User: How does an antibody grip a surface where acidic and basic side chains sit among hydrophobic ones? The target is a bacterial DUF2158 domain-containing protein, and the binder is an Fv.

Target: MVSKEVYVVGDIVVLRSGGPNMTVNEVITESYKGKDGLCKESYFCQWFVNSRLESGLFSQESLLNMSL

Starting binder: VH: QVQLVQSGAEVKKPGSSVKVSCKASGGDLDDASIGWVRQAPGQGLEWVGSVFPYKGKPNYARKFQGRVTITADKSSNIAYMELTSLRFEDTAVYYCARRELYEDDDLDRITMYGFDVWGQGTTVTVSS VL: QSALTQPPSASGSPGQSVTISCTGTYNDVLSGFFVSWYQQHAGKVPKLMIFEASKRHSGVPDRFSGSKSGNTASLTVSGLQAEDEADYYCSSLVSGKSQWVFGGGTKLTVL

Predicted starting complex, target first:
């Protein structure tokens, strides 16, 4: 198993596919089995679009660390 | 079509332990999170804990930490909940339930369903 | 001691709309993403109605709808029918605690 970046609440992340910076708001302790057959951890993230707070749940592999 | 079938009713004395089983059919347990939810007579639903059977750590409600163990046996497709040091207030119907997480390739998002499949429930009575 | 507060009861006449609230109690942010609603008829197992605050589970009639505003999620049942008489529970992940909770439940009576 290759090393995976581990995120914590408060980290700033972005999707590998692009988009806005997001804040990790929750680390989901339950893993799930992805389509590739590997168990994955997931992160609940929040971000703003103008004044509206948006949220989503993302796999560890979908995220890049933008924290400084 | 996934179905969850639980073991039969139990009558236990205070201070003892109970182990309830939950067998899945029509699908594998390792495709979903398995949760345990109890309901005392005349009361509401209470989450006890969950596990992702494949290899995830169990997650227990703080109220039960130290007294509950939730496991799964992939080869038999059975999940278990064991509750120790039983008290009168542990008298309840104990449900197992499945929650599915779905990875959406197009949106790089995960959908987390609620508990969409429920076992029939196992009545545990704690009585002297 | 639930982190989610529901009214203990609600009622409406056939054909009317009823809204059941589910409000977070602690310093947690109720985002709506983890909110689910369950229907439980007397003597039956719970049934998932709504997930992600507003998405209907497969087979649930569109007269059941969910929404959220701030730290409150709502279940609305429109076109009320006698068969809707049941207990309704919300559930959510408690933000920052990795703890799932259910609301105390609401007994819906159809008059």
């Amino acid at each position: 198993m290759v090393s995976k970046e581990v995120y914590v609440v408060g980290d700033i992340v972005v999707l590998r596919s692009g988009g806005p910076n997001m804040t990790v708001n929750e680390v989901i302790t339950e893993s799930y089995k992805g389509k590739d057959g590997l168990c994955k951890e997931s992160y609940f993230c929040q971000w703003f679009v103008n004044s509206r707070l948006e949220s989503g749940l993302f796999s560890q592999e979908s995220l890049l660390n933008m924290s400084l | 079509q996934v179905q969850l079938v639980q073991s039969g009713a139990e009558v236990k004395k205070p201070g003892s332990s109970v182990k309830v089983s939950c067998k899945a059919s029509g699908g594998d347990l390792d495709d979903a999170s398995i949760g345990w939810v109890r309901q005392a007579p005349g009361q509401g639903l209470e989450w006890v804990g969950s596990v992702f059977p494949y290899k995830g750590k169990p997650n227990y409600a703080r109220k039960f930490q130290g007294r509950v163990t939730i496991t799964a046996d992939k080869s038999s497709n059975i999940a278990y909940m064991e509750l120790t040091s039983l008290r009168f207030e542990d008298t309840a119907v104990y449900y197992c339930a499945r929650r599915e997480l779905y990875e959406d390739d197009d949106l790089d998002r995960i959908t987390m369903y609620g508990f969409d499949v429920w076992g029939q429930g196992t009545t545990v009575t704690v009585s002297s | 001691q639930s982190a989610l507060t529901q009214p203990p009861s609600a009622s409406g006449s056939p054909g009317q709309s009823v809204t059941i609230s589910c409000t977070g109690t602690y310093n947690d942010v109720l985002s709506g993403f983890f909110v689910s609603w369950y229907q439980q008829h007397a003597g039956k197992v719970p049934k998932l109605m709504i997930f992600e605050a507003s998405k209907r589970h497969s087979g649930v009639p569109d007269r059941f709808s969910g929404s959220k505003s701030g730290n409150t999620a709502s279940l609305t049942v429109s076109g009320l029918q006698a068969e809707d008489e049941a207990d309704y529970y919300c559930s959510s992940l408690v933000s920052g605690k990795s703890q799932w909770v259910f609301g105390g439940g609401t007994k819906l009576t159809v008059l």

Model: It has to cover hydrophobic patches without burying charges that lack partners. Every structure and outcome here is computed, with no experimental confirmation. Numbering is sequential along each chain. Binder residues are marked VH or VL, and unmarked residues belong to the target. Each candidate is compared with the parent, the best design so far.

User: VL Phe34 rests against Ile28 and Phe44. What would you expect from VL Phe34 to Tyr?

Model: Expect weaker binding. The tyrosine touches Glu26 and Ile28 but leaves Phe44, so the added hydroxyl may suit this hydrophobic patch poorly.

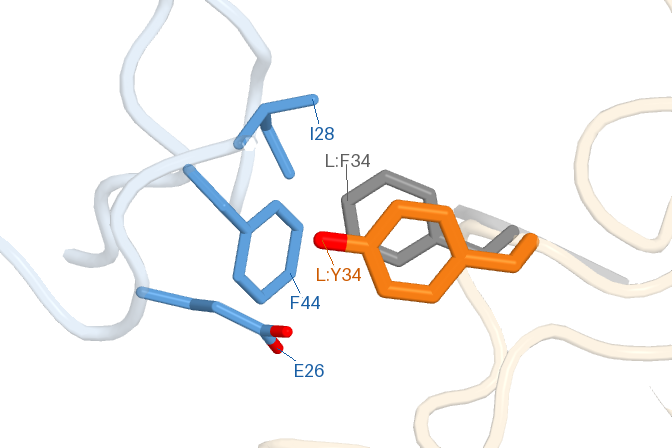
VL Phe34 to Tyr near Glu26, Ile28 and Phe44, with the old side chain gray, the new one orange and the target's residues blue. Here and below, any dashes link polar atoms that lie close in one sampled model; only those that persist from model to model count as bonds in the text.

User: VH Ser50 only grazes Glu30. Verdict on VH Ser50 to Ala?

Model: Predicted to be neutral, so the parent stays. Alanine makes no lasting contact, and the hydroxyl probably contributes little.

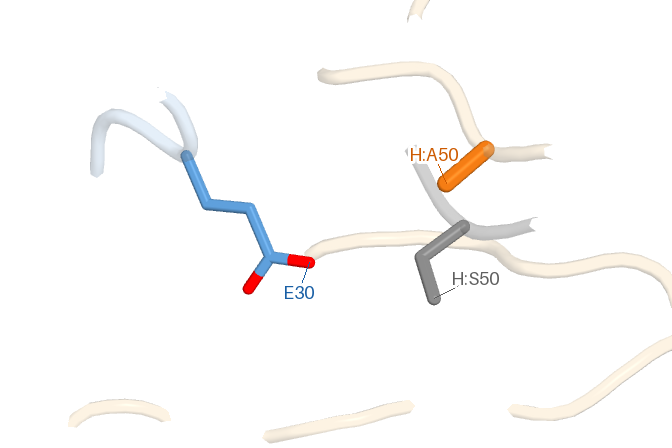
VH Ser50 to Ala near Glu30.

User: Good or bad for binding: VH Ser33 to Lys, VH Gly56 to Arg, VH Ile110 to Leu and VL Phe33 to Leu? VH Ser33 hydrogen-bonds to Glu30, and VH Gly56 has no steady partner. VH Ile110 touches Tyr32, Leu57, Phe58 and Ser59, pairing backbones with Leu57. VL Phe33 covers Phe44 and Leu57.

Model: Bad, by prediction. No reliable bound arrangement emerges, so there are no new contacts to interpret, and no single substitution can be blamed.

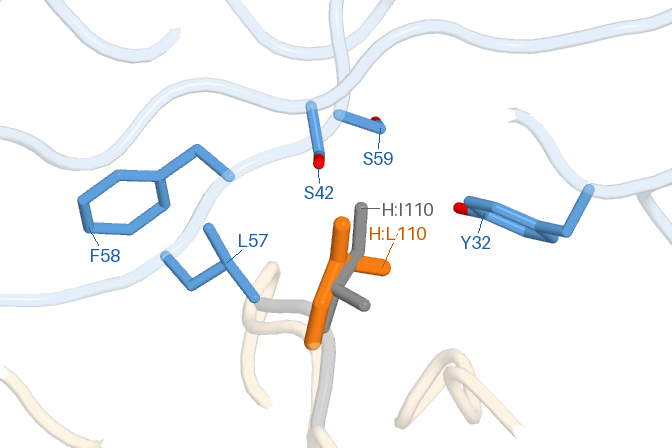
VH Ile110 to Leu near Tyr32, Leu57, Phe58 and Ser59.

User: What would you expect from VH Phe52 to Tyr, VH Leu101 to Lys, VH Ile110 to Val and VL Phe33 to Trp? VH Phe52 meets Ser31, Tyr32 and Cys39, VH Leu101 meets Tyr32, and the other two sit as before.

Model: Expect roughly unchanged binding, so none is kept. Valine, beta-branched like isoleucine, preserves that position's contacts. Lysine adds hydrogen bonds to Ser42 and the Glu30 backbone, and tyrosine adds one to the Lys33 backbone. However, tyrosine loses Cys39 and tryptophan loses Leu57, so gains and losses may cancel.

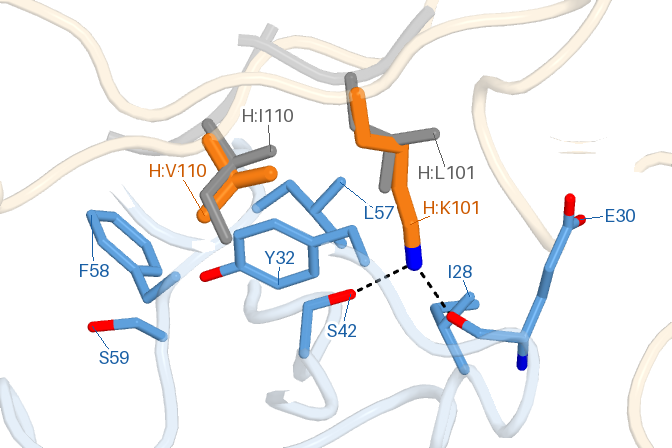
VH Ile110 to Val and VH Leu101 to Lys near Glu30, Tyr32, Ser42 and Leu57.

User: Verdict on VH Tyr54 to Phe, VH Arg99 to Lys and VL Phe34 to Trp? The originals respectively touch Cys39, form a salt bridge with Glu30, and cover Ile28 and Phe44.

Model: Predicted to be detrimental. The salt bridge survives, the phenylalanine adds Lys33 and the tryptophan adds Leu57, while VH Phe52 loses Cys39. These contacts do not clearly explain the decline.

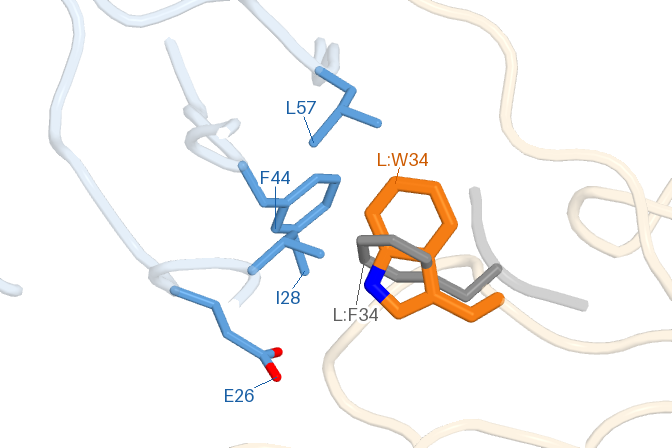
VL Phe34 to Trp near Ile28, Phe44 and Leu57.

User: Good or bad: VH Asp28 to Thr, VH Glu103 to Asp, VH Tyr113 to Phe and VL Ser31 to Ala? VH Glu103 touches Tyr32, hydrogen-bonds to Lys35 through its backbone and forms a salt bridge with Lys40. VL Ser31 brushes Phe44 and Gln46, and the others have no steady contact.

Model: Neither, in the prediction, and the parent stays. The shorter aspartate only skims Tyr32 and Lys35, and VH Phe52 loses Tyr32. The Lys40 bridge seems dispensable, perhaps because water competes for exposed charges.

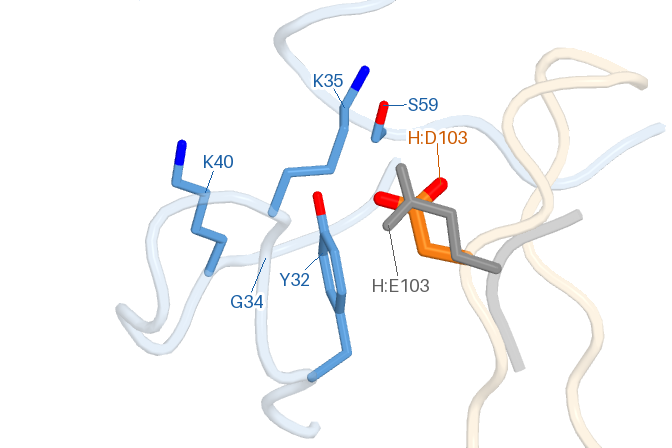
VH Glu103 to Asp near Tyr32, Lys35 and Lys40.

User: What would you expect from VH Asp108 to Tyr, VL Phe33 to Tyr and VL Phe34 to Leu? VH Asp108 touches Leu15 and hydrogen-bonds to Ser17, while the phenylalanines span Ile28, Phe44 and Leu57.

Model: Weaker binding is likely. VL Tyr33 lies against Phe44, Ser55 and Gly56 and hydrogen-bonds to the Leu57 backbone. VH Tyr108 trades its partners for Ser62, and VL Leu34 loses Ile28. Either loss could outweigh the new bond.

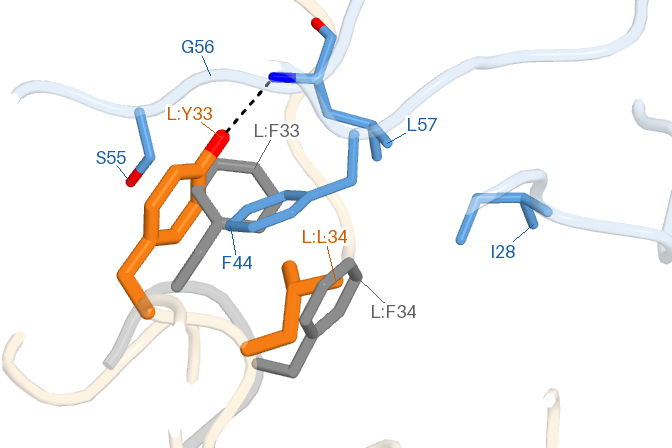
VL Phe33 to Tyr and VL Phe34 to Leu near Ile28, Phe44 and Leu57.

User: Verdict on VL Phe33 to Ser, VL Phe34 to Arg and VL Gly96 to Asn? The rings cover that same patch, and the glycine's backbone hydrogen-bonds to Glu26.

Model: Detrimental, as modelled. Arginine forms a salt bridge with Glu26 and asparagine keeps the backbone bond, but serine finds no partner. The bridge probably cannot repay uncovering the hydrophobic patch.

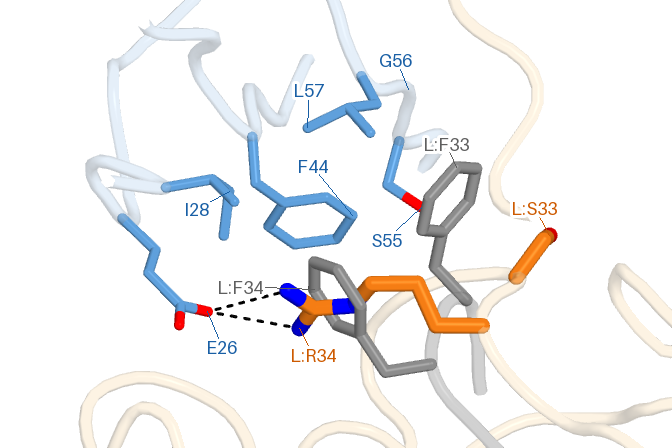
VL Phe34 to Arg and VL Phe33 to Ser near Glu26, Ile28, Phe44 and Leu57.

User: Good or bad: VH Arg109 to Glu, VL Phe34 to Leu and VL Leu93 to Thr? VH Arg109 lies against Trp47 and Phe58 and hydrogen-bonds to the Ser55 backbone. VL Phe34 covers Ile28 and Phe44, and VL Leu93 touches Glu26.

Model: Very bad, by prediction, with no dependable placement of the binder. Arginine suits aromatic neighbours and donates hydrogen bonds, which glutamate cannot imitate. That is a plausible cause, though the other substitutions may contribute.

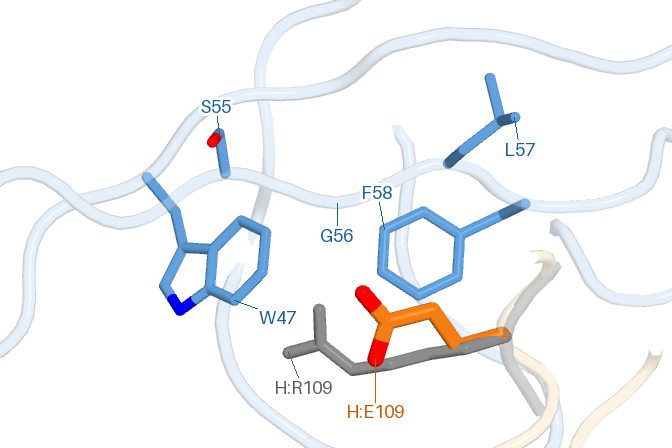
VH Arg109 to Glu near Trp47, Ser55 and Phe58.

User: What would you expect from VH Tyr54 to Ile, VH Arg109 to Leu, VL Ser95 to Asn and VL Ser98 to Phe? The first two contact Cys39 and the Trp47 region, respectively. VL Ser95 grazes Asn25 and Glu26, and VL Ser98 grazes Glu26 and Thr29.

Model: Expect weaker binding, again with an uncertain complex. Both candidates lacking VH Arg109 fare poorly, hinting that hydrophobic bulk cannot replace its polar tip, though neither isolates it.

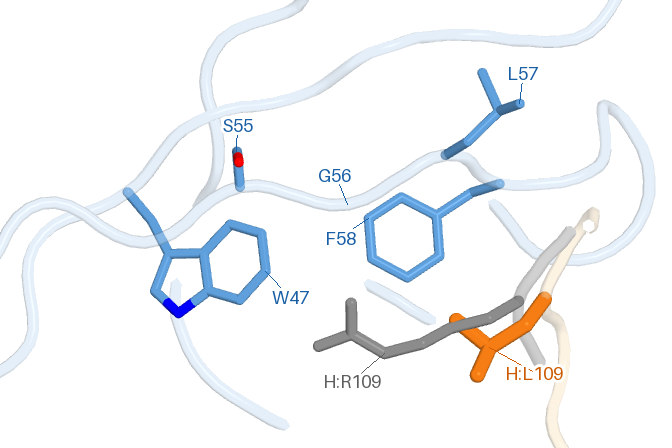
VH Arg109 to Leu near Trp47, Ser55 and Phe58.

User: Verdict on VH Tyr54 to Phe, VL Gly96 to Leu and VL Ser98 to Lys? The originals respectively touch Cys39, hydrogen-bond to Glu26, and brush Glu26 and Thr29.

Model: Predicted to be detrimental. Phenylalanine keeps Cys39 and lysine leans on Thr29, but leucine loses the backbone bond to Glu26, which may be the main cost.

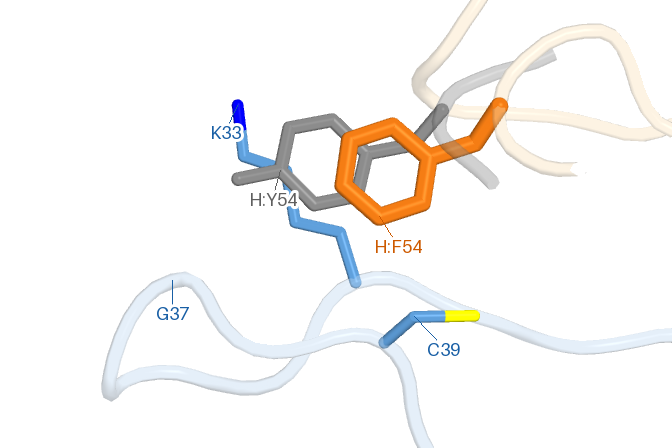
VH Tyr54 to Phe near Lys33, Gly37 and Cys39.

User: VL Leu93 sits against Glu26. Good or bad: VL Leu93 to Arg?

Model: Good, by prediction, and this becomes the parent. Arginine forms salt bridges with both Glu26 and Glu30 and touches Ile28. Pairing two acids likely outweighs the losses nearby, including VH Ser33's bond to Glu30 and VL Phe34's contact with Ile28.

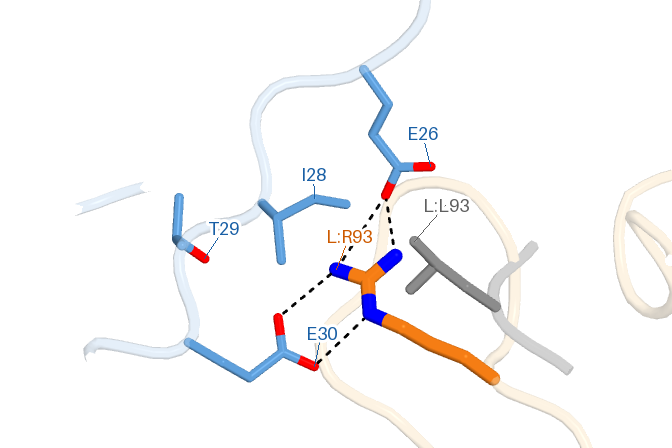
VL Leu93 to Arg near Glu26, Ile28 and Glu30.

User: What would you expect from VH Tyr54 to Leu, VH Asp108 to Gly, VL Phe33 to Tyr and VL Trp100 to Tyr? VH Tyr54 now touches Lys33 and Cys39 and hydrogen-bonds to the Gly37 backbone. VH Asp108 meets Leu15 and Ser17, VL Phe33 covers Phe44 and Ser55 through Leu57, and VL Trp100 grazes Glu30.

Model: Expect stronger binding, and all four carry forward. VH Gly108 pairs backbones with Ser59, perhaps helped by its flexibility, and VL Tyr100 hydrogen-bonds to Glu30. These bonds may outweigh VH Leu54 losing Gly37, VL Tyr33 losing Leu57 and VH Glu103 leaving Lys35, but the credit cannot be divided.

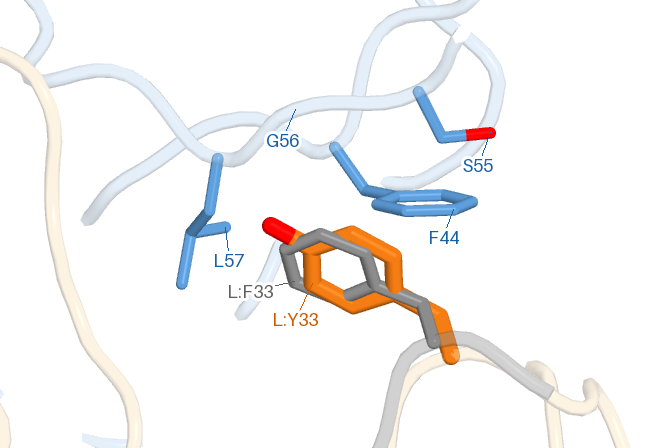
VL Phe33 to Tyr near Phe44, Ser55, Gly56 and Leu57.

User: VH Asp30 forms a salt bridge with Lys33. Verdict on VH Asp30 to Glu?

Model: Predicted to be neutral, and not kept. The bridge persists, probably because a flexible lysine accommodates either length.

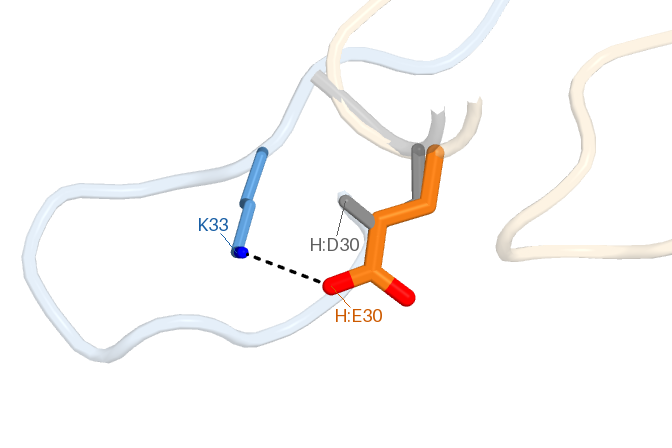
VH Asp30 to Glu near Lys33.

User: Good or bad: VH Leu101 to Tyr, VH Gly108 to Leu and VL Arg93 to Asn? The originals respectively touch Glu30 and Tyr32, pair with the Ser59 backbone, and bridge Glu26 and Glu30.

Model: Very bad, as modelled. Tyrosine hydrogen-bonds to Glu30 and VH Arg99 gains a bridge to it, but asparagine merely skims Glu26 and leucine swaps Ser59 for Ser62. VL Gly96 also loses Glu26. Giving up the double salt bridge and the backbone pairing probably drives the fall.

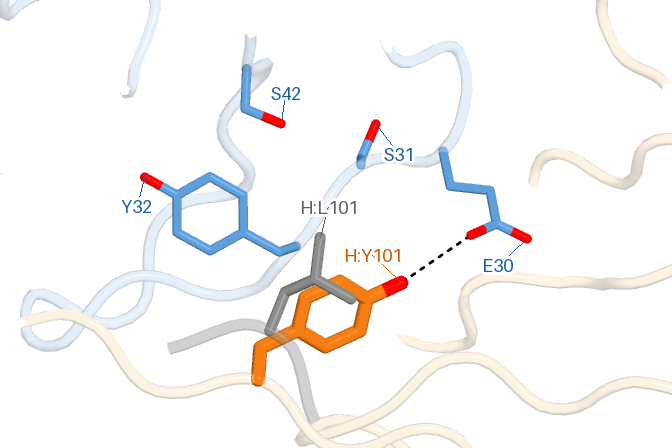
VH Leu101 to Tyr near Glu30, Ser31, Tyr32 and Ser42.

User: What would you expect from VH Ala32 to Phe, VH Leu107 to Thr and VH Met112 to Phe? The alanine has no steady contact, the leucine brushes Leu15, Ser17 and Ser62, and the methionine touches Glu30 and Leu57.

Model: Expect stronger binding, making this the parent. VH Phe112 keeps both contacts and reaches Ile28, plausibly filling the hydrophobic patch better. The other two make little or no contact but could reshape their loops, as VH Lys55 and VH Glu103 gain hydrogen bonds to Thr29 and Ser59, respectively.

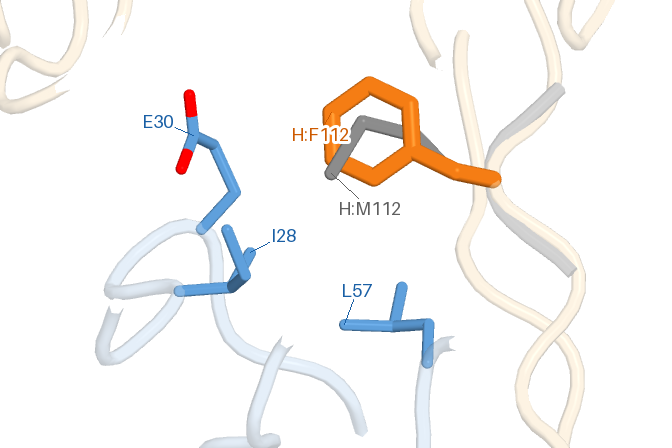
VH Met112 to Phe near Ile28, Glu30 and Leu57.

User: Verdict on VH Leu29 to Ile, VL Ser31 to Phe and VL Ser98 to Gly? Only VL Ser98 has a steady contact, a hydrogen bond to Thr29.

Model: Predicted to be detrimental. Glycine loses that bond, VH Phe112 leaves Ile28 and VH Leu101 leaves Glu30. New contacts with Glu26 and Lys33 apparently fail to compensate.

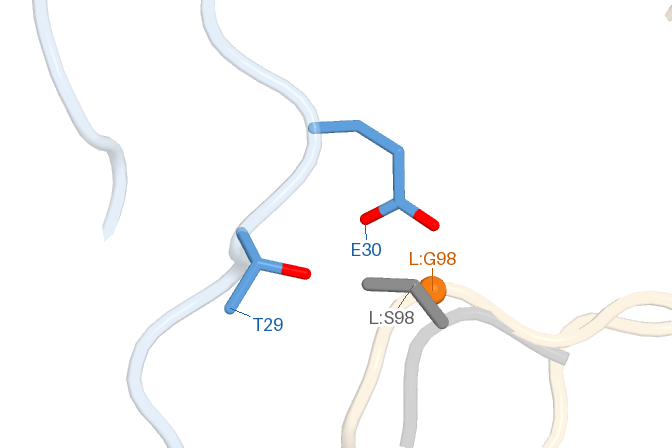
VL Ser98 to Gly near Thr29 and Glu30.

User: Which design is best overall?

Model: The current parent, predicted to bind far better than the start. It carries VH Ala32 to Phe, VH Tyr54 to Leu, VH Leu107 to Thr, VH Asp108 to Gly, VH Met112 to Phe, VL Phe33 to Tyr, VL Leu93 to Arg and VL Trp100 to Tyr.

Final binder: VH: QVQLVQSGAEVKKPGSSVKVSCKASGGDLDDFSIGWVRQAPGQGLEWVGSVFPLKGKPNYARKFQGRVTITADKSSNIAYMELTSLRFEDTAVYYCARRELYEDDDTGRITFYGFDVWGQGTTVTVSS VL: QSALTQPPSASGSPGQSVTISCTGTYNDVLSGYFVSWYQQHAGKVPKLMIFEASKRHSGVPDRFSGSKSGNTASLTVSGLQAEDEADYYCSSRVSGKSQYVFGGGTKLTVL

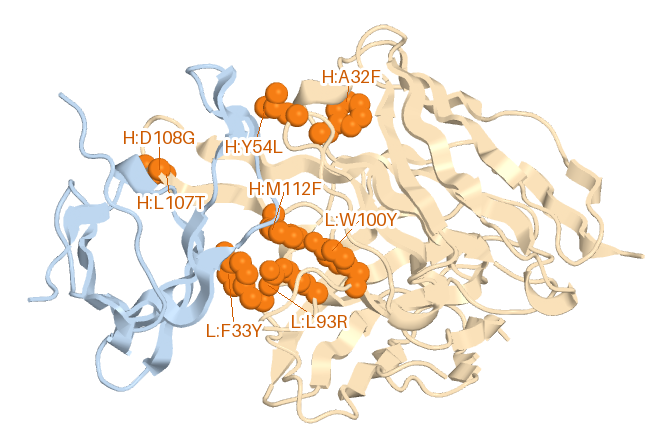
The whole final complex, with the target pale blue, the binder pale orange and side chains that differ from the start as orange spheres.

User: What does this target want from a binder?

Model: The predictions favor arginine at VL 93 between Glu26 and Glu30, the only gain traced to a single substitution. Around it, they favor hydrogen bonds from VL Tyr100 to Glu30, VL Ser98 to Thr29 and the VL Gly96 backbone to Glu26.

They also favor aromatic cover over Ile28, Phe44 and Leu57, from VL Tyr33, VL Phe34 and VH Phe112. Along Ser55 through Ser59, the preferred set is glycine at VH 108, arginine at VH 109 and a beta-branched hydrophobic residue at VH 110, with the first and last pairing with the target's backbone. Hydrophobic side chains at VH 52 and VH 54 cover Cys39.

They argue against tyrosine at VL 34 and, less certainly because those substitutions come in groups, against bulk at VH 108, replacing either arginine, or trading the aromatic cover for polar side chains.